Side-chain substitutions in a minibinder against a fungal YbhB/YbcL family protein

How does a small helical protein grip a surface made mostly of loops, where prolines and other nonpolar side chains offer few hydrogen-bonding partners and sit alongside positive charges? That is the problem posed by this site on a YbhB/YbcL family Raf kinase inhibitor-like protein from leotiomyceta.

Target sequence: MTDHPVFKSVSSLLEDKDESEVLQLTIGSRKIKPGELVPKREAQSIPTLVWDAPPGRKFVVISLDLDAPFPSFAPLSPVQHWLQAGFAASEPSSQSSALTSSNPPIAHWAGPGPPPISSPHRYVFLLYEQPEDVEAKIPTKAEFGIKDRMRWRLDEFEKKAGLGTALAATYFLSN

Starting minibinder, 64 residues: MKSPRERLYSAMLLLMGEHFAAGGEPMDAVRKLRRFADGLESPELRRYARNLTRVFEAKVRELQ

Backbone model:
């Protein structure tokens, strides 16, 4: 396959939408537009997500590198870079507030690290509504190493955790 | 149930992933894969791993 099915979903979720309708992403002080090229040294901090979330609802965030180790040769892909549940609107009465979670991440944000000489990798972010019983279905893991992250089976995780279709998405490019 | 070739491929991918996660250089990954392949006792699996290593090396050299 010459294009990643996850990226088709991300593109569809971004199509014909206002800035306020897409999942908004900030890393450090940098607000990141969909598809923006971000130097990897500027993408290491835990991202902040903003979205117009209904009050009282919780969400799961998943981030993937689709292009490892190289976009032209990506047998390690997708590599999981973030998995965290329990996100909710920090100011529920506001349109588009930051999403925060008091849950420890299941897999902490691992910033981009594409090999030297690689063209930019696509780092996608997917937002899902959290099912009520998701925490009973997701294994707890003290450490999430590279073998747990590479060639990660998003489809199997979605099924196991009871996740529906992603509600919002974004991405950036980094090398 | 994974075949011996599938298990070998998975092992080679893990070695590659660990190397790059540690910030390693691409040609050093090639060297690690070559040493791994040369150490296999099965002639069939050794040949298979050497072939995969050559494909990966060709990709690395195209990018330089």
């Amino acid at each position: 396959m010459t294009d990643h099915p996850v990226f088709k979903s991300v593109s569809s979720l971004l199509e014909d939408k206002d800035e306020s309708e897409v999942l908004q992403l900030t890393i450090g002080s940098r607000k990141i537009k969909p598809g923006e090229l971000v130097p990897k040294r500027e993408a290491q901090s835990i991202p902040t997500l903003v979205w117009d979330a209904p009050p009282g609802r919780k969400f799961v965030v998943i981030s993937l590198d689709l292009d490892a180790p190289f976009p032209s040769f990506a047998p390690l892909s997708p590599v999981q870079h973030w998995l965290q549940a329990g996100f909710a609107a920090s100011e529920p009465s506001s349109q588009s507030s930051a999403l925060t979670s008091s849950n420890p991440p299941i897999a902490h944000w691992a910033g981009p690290g594409p090999p030297p000489i690689s063209s930019p990798h696509r780092y996608v972010f997917l937002l899902y509504e959290q099912p009520e019983d998701v925490e009973a279905k997701i294994p707890t893991k003290a450490e999430f190493g590279i073998k747990d992250r590479m060639r990660w089976r998003l489809d199997e995780f979605e099924k196991k955790a009871g996740l529906g279709t992603a509600l919002a998405a974004t991405y950036f490019l980094s090398n | 149930m994974k075949s011996p070739r599938e298990r070998l491929y998975s092992a080679m991918l893990l070695l590659m992933g660990e190397h790059f996660a540690a910030g390693g250089e691409p040609m050093d990954a090639v060297r690690k894969l070559r040493r791994f392949a040369d150490g296999l006792e099965s002639p069939e699996l050794r040949r298979y791993a050497r072939n995969l290593t050559r494909v990966f090396e060709a990709k690395v050299r195209e990018l330089q």

All structures and binding effects described here are inferred by computation, not observed in experiments.

In the starting model, binder helix 1 lays L13, M16 and F20 across a patch formed by target P69, P75, L76, P115 and R151, while its L14, E18 and A21 cover target I146, K147 and M150. Binder P26 in helix 2 joins F56, K59, V60 and L63 in helix 3 around target F70, F73 and I117. Each design below is made from, and compared with, the best sequence so far, which I call the working design.

1. Predicted binding of the target after F20R+G24K deteriorates sharply. Binder F20 normally rests against target P69 and P115, whereas G24, in a loop, has no lasting contact. The variant cannot be placed reliably on the target. Exchanging an aromatic ring for a charge beside two prolines is a plausible cause, but so is losing a flexible loop glycine. The starting sequence remains the working design.

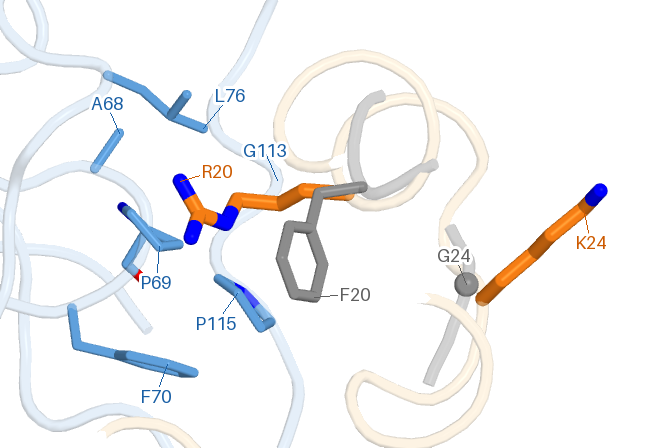
F20R+G24K overlaid on the earlier pose, with old side chains in gray, new ones in orange and target residues, including P69, F70 and P115, in blue. Only one of the repeated predictions is pictured each time, with dashes for its possible hydrogen bonds; some don't hold up in repeat predictions, and the text doesn't count them.

2. L14H+M16D is expected to make the binder much worse at binding the target. Both original helix 1 residues make nonpolar contacts, L14 with target K147 and M150, and M16 with target P69 and L76. No convincing complex emerges with the polar replacements. Burying aspartate against proline and leucine would be costly, although its effect cannot be separated from that of the histidine. Neither is kept.

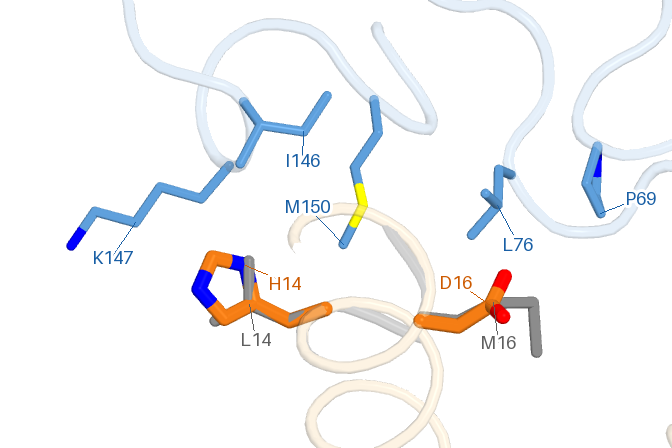
L14H+M16D superimposed on the earlier pose, with target P69, L76, K147 and M150.

3. Once F20L+E25D is introduced, the modelled interaction strengthens. The smaller L20 keeps target P69 but no longer reaches P115, and shortening binder loop residue 25 removes a glancing contact with target P116. Elsewhere, binder S10 gains a hydrogen bond to target R151. That bond may contribute, since the local losses do not explain an improvement, but neither substitution can be credited alone. Both enter the working design.

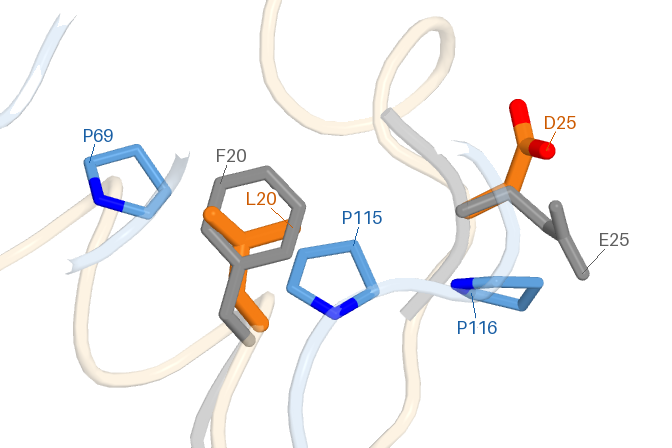
F20L+E25D beside target P69, P115 and P116.

4. In silico, Y9V+F56Y should greatly lower affinity for the target. Y9 in helix 1 only grazes target P75 and R151, while F56 in helix 3 sits against target F70 and F73. The variant has no dependable binding geometry. The added hydroxyl may be hard to accommodate among aromatic rings, or valine, a poor helix former, may unsettle helix 1. The pair is dropped.

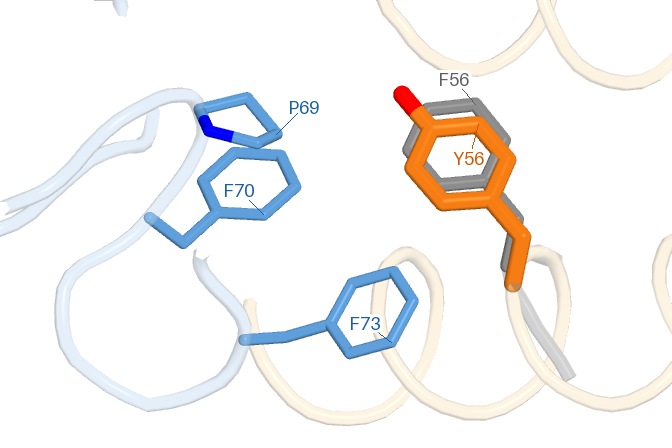
F56Y with target P69, F70 and F73.

5. Following L20F+L63A, the binder is predicted to bind far more weakly. Beforehand, L20 touches target P69, and L63, near the end of helix 3, spans target F70 and I117. Afterwards, the binder's placement is uncertain. Because phenylalanine already fits position 20 in the starting complex, suspicion falls on alanine being too short to cover the nonpolar patch, though this design does not isolate it. Both leucines stay.

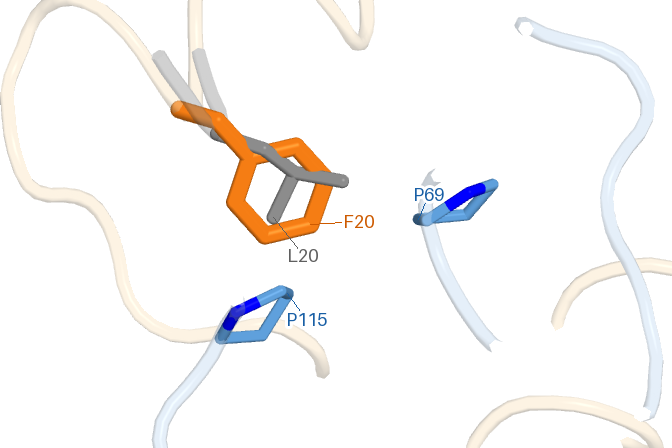
L20F laid onto the earlier pose near target P69 and P115.

6. Computed binding of the target improves after S10D. On helix 1, the serine's hydrogen bond to target R151 becomes a salt bridge. Aspartate can still accept hydrogen bonds from the guanidinium group and also complements its positive charge, which probably accounts for the gain. As the only substitution, S10D earns the credit, and it joins F20L+E25D in the working design.

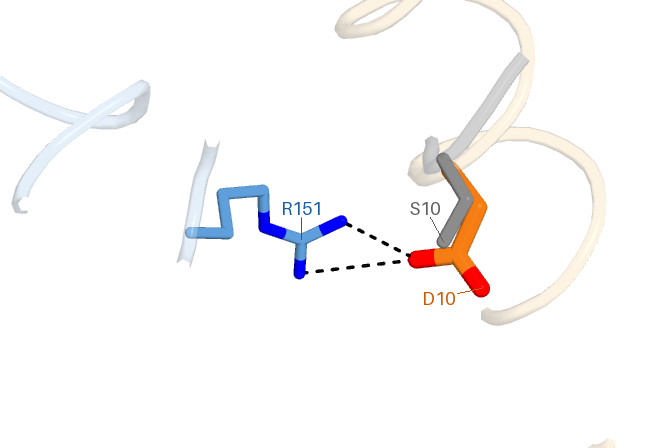
S10D and target R151.

7. Q64M is expected to make little difference to binding. The binder's last residue lies against target I117 as either glutamine or methionine. A more hydrophobic side chain looks like a natural partner for isoleucine, but a chain end may be too mobile or exposed to benefit. The working design retains Q64.

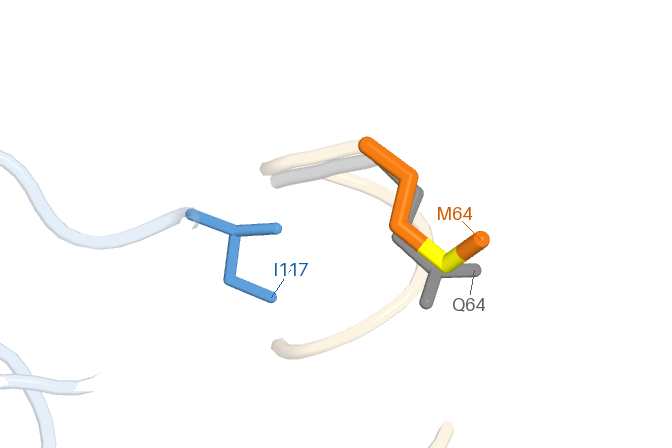
Q64M next to target I117.

8. With L14F+G17A in place, the predicted interaction weakens considerably. F14 keeps the leucine's contacts with target K147 and M150 and adds I146. A17 settles against target L76 and I146, which the glycine only brushes, along with M150. Meanwhile, binder E18 loses its contact with target I146. The extra bulk may prevent helix 1 from seating as before, although the contacts alone do not explain so large a loss. Neither substitution is carried forward.

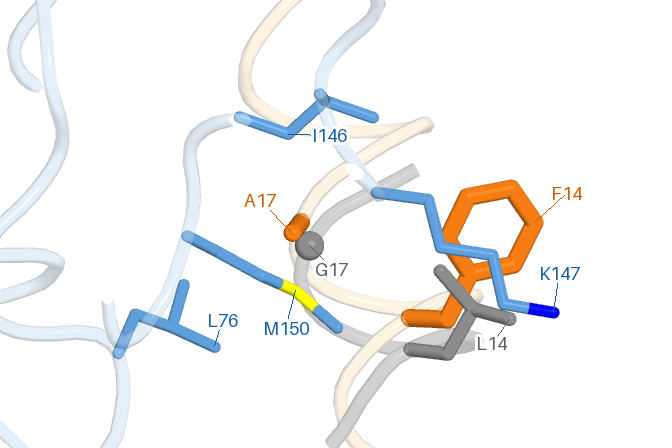
L14F+G17A among target L76, I146, K147 and M150.

9. By calculation, L20F+K59R should leave affinity about where it is. F20 regains target P115 while keeping P69, and R59 in helix 3 lies against target F73 as the lysine does. Lysine and arginine both offer a long chain with a charged tip, so a similar fit is reasonable. The substitutions could each be neutral or could offset one another, and the working design is unchanged.

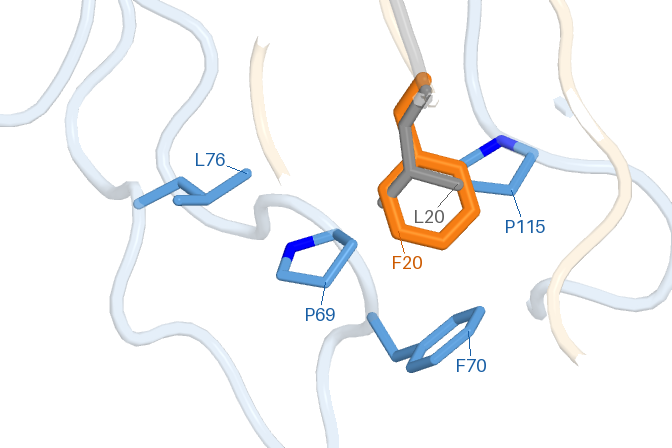
L20F with target P69, F70, L76 and P115.

10. After L14Q+V60L, the binder holds the target much more weakly in the model. Q14 still meets target K147 and M150, and L60 in helix 3 still meets target F70, but binder P26 loses target I117. Glutamine may be too polar for the leucine's place, or the larger residue at 60 may shift the neighboring helix. Keeping the same contact partners evidently does not guarantee an equally good fit. The pair is set aside.

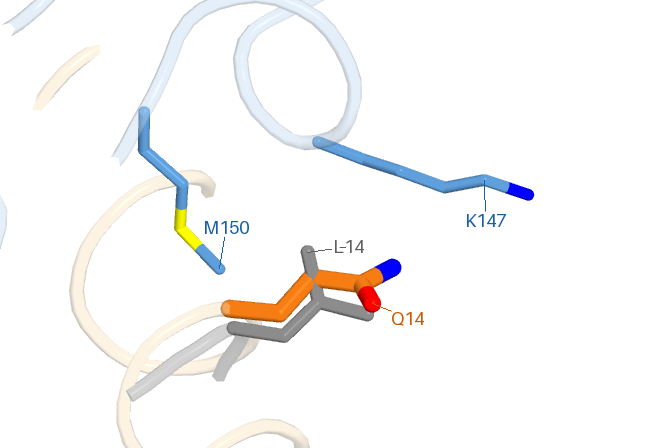
L14Q beside target K147 and M150.

11. Modelled binding after Y9D+L14W deteriorates severely. In the working design, Y9 leans on target R151 and L14 on target K147 and M150, but the variant yields no trustworthy arrangement. Aspartate might seem suited to arginine, yet it gives up the tyrosine's broad surface, and tryptophan may be too large at 14. Either could be responsible, and neither is adopted.

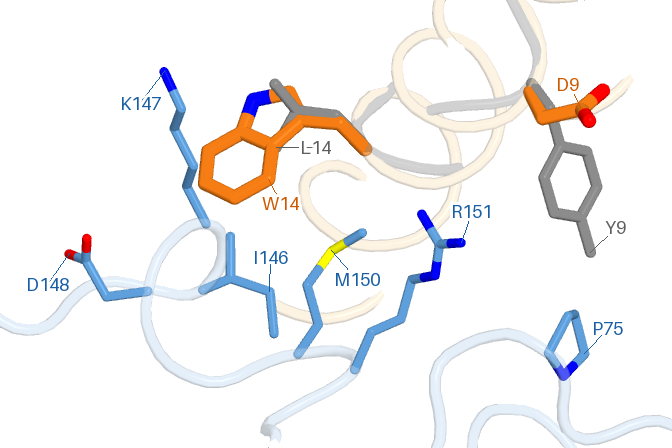
Y9D+L14W overlaid on the earlier pose, with target residues including P75, K147, M150 and R151.

12. L63R, by prediction, makes the binder bind far worse. L63 bridges target F70 and I117, and with arginine there the complex is no longer well defined. This single substitution shows that the position matters, probably because the patch needs a substantial nonpolar partner and tolerates charge poorly. That reading also fits the alanine in design 5. L63 stays.

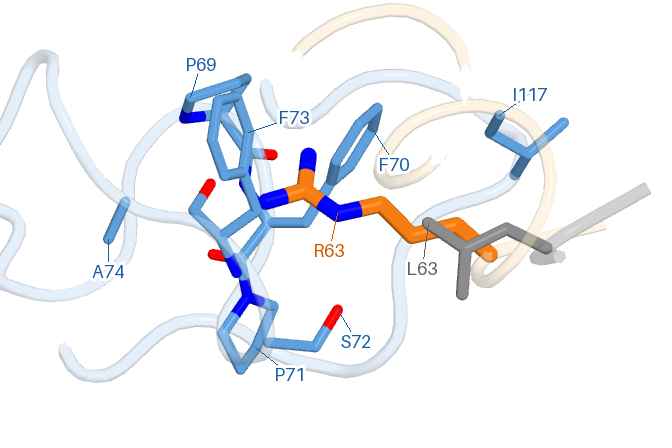
L63R superimposed on the earlier pose near target F70, F73 and I117.

13. Once A21L+F56D is introduced, the computed interaction weakens drastically. A21 in helix 1 fits against target I146, and F56 at this stage contacts target F73. The new contacts cannot be assigned with confidence. Replacing an aromatic partner with a small carboxylate is chemically harsh, while leucine could also crowd the space that alanine occupies. Both are discarded.

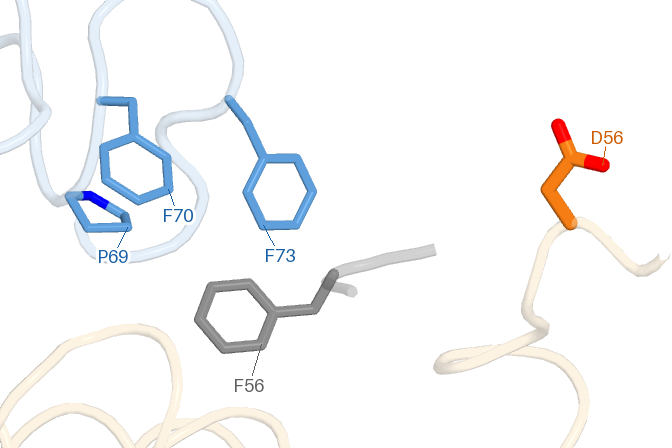
F56D placed on the earlier pose with target P69, F70 and F73.

14. In silico, D10Q should lower affinity substantially. The salt bridge to target R151 disappears, and glutamine makes only faint contact with target M150 and R151. Although glutamine can form hydrogen bonds, it is neutral and longer than aspartate. Together with the serine comparison, this suggests that both negative charge and short reach suit the position. D10 is retained.

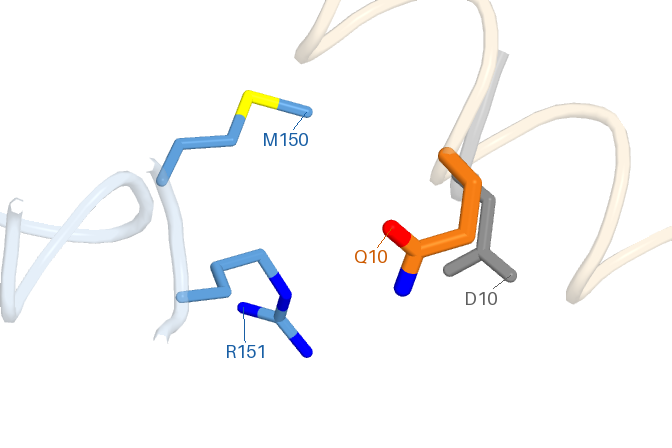
D10Q near target M150 and R151.

15. Following E18A+F56R, the binder is expected to bind much more weakly. E18 in helix 1 contacts target I146 and F56 contacts target F73, whereas the variant has no reliable docking position. Tyrosine, aspartate and arginine at 56 have now all appeared in poor designs. That suggests a preference for a wholly nonpolar ring, with the caveat that each comes with a second substitution. The working design stands.

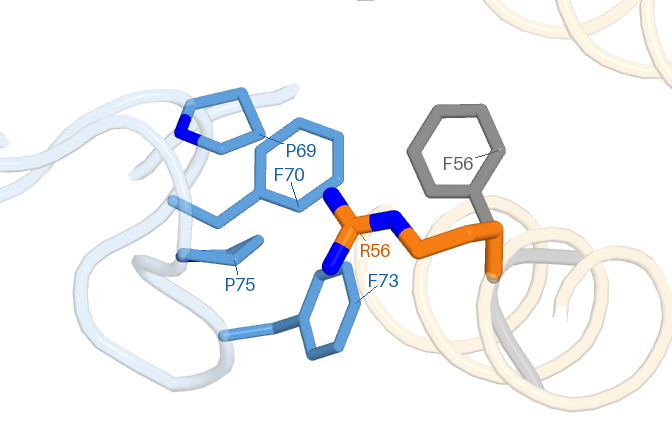
F56R laid onto the earlier pose among target P69, F70, F73 and P75.

16. Predicted binding after L20F+L52Y improves. F20 again reaches both target P69 and P115. In helix 3, L52 has no consistent target contact, but Y52 reaches target F73, giving that ring another aromatic neighbor alongside binder F56. Since L20F brings no net gain in design 9, tyrosine is the likelier contributor, although it is not tested alone. Both substitutions enter the working design.

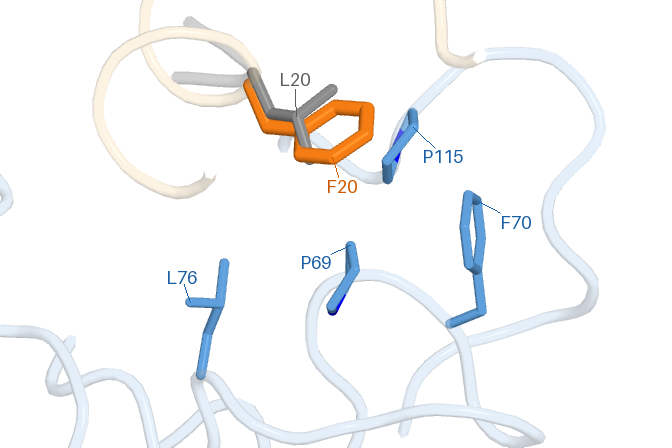
L20F alongside target P69, F70, L76 and P115.

17. K59I is computed to make binding much worse. K59 lies against target F73, and with isoleucine the binder cannot be positioned with any certainty. Lysine's long, flexible chain can run along a ring while leaving its charge solvated, as arginine's presumably can in design 9. The shorter, beta-branched isoleucine may lack that reach, or the positive charge itself may matter. K59 is kept.

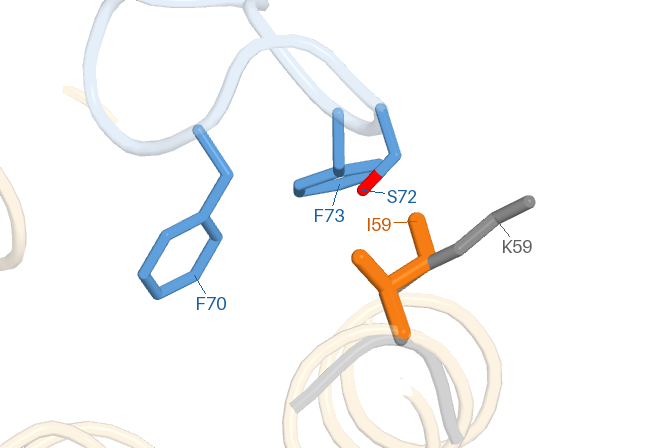
K59I overlaid on the earlier pose with target F70, S72 and F73.

The best overall is design 16, which is predicted to bind far better than the start and has a confidently modelled interface. It carries S10D+E25D+L52Y, with position 20 back at its original phenylalanine.

Final sequence: MKSPRERLYDAMLLLMGEHFAAGGDPMDAVRKLRRFADGLESPELRRYARNYTRVFEAKVRELQ

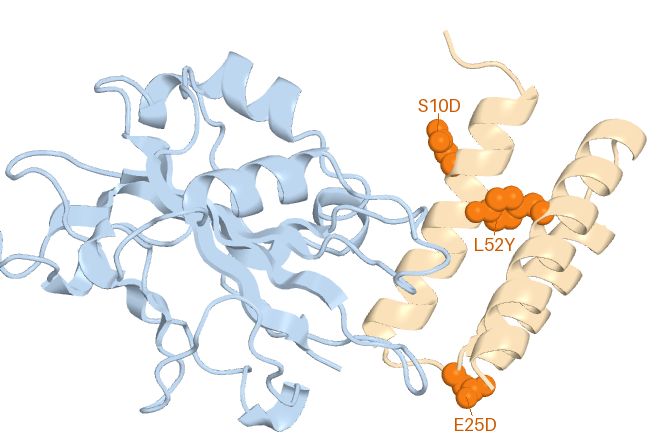
The whole final complex, with the target in pale blue, the binder in pale orange and side chains that differ from the start as orange spheres.

Against this target, the predictions favor a broad nonpolar face with a well-placed negative charge. The clearest evidence, from single substitutions, supports aspartate at binder position 10 for target R151, leucine at 63 for target F70 and I117, and a long, positively charged side chain at 59 for target F73.

Paired substitutions and the final contacts suggest the rest. Binder Y52 and F56 provide aromatic partners for target F73, while binder P26 and V60 help cover target F70. Along helix 1, L13, L14 and M16 supply medium-sized nonpolar side chains, positions 17 and 21 stay small, and either leucine or phenylalanine at 20 can cover target P69.

The predictions argue against glutamine at 10, isoleucine at 59 and arginine at 63 and, less directly, against charges at 16, 20 or 56 and polar or bulky replacements at 14. They also give no general reward for added hydrophobicity, which seems useful only where the side chain's length and shape suit the target surface.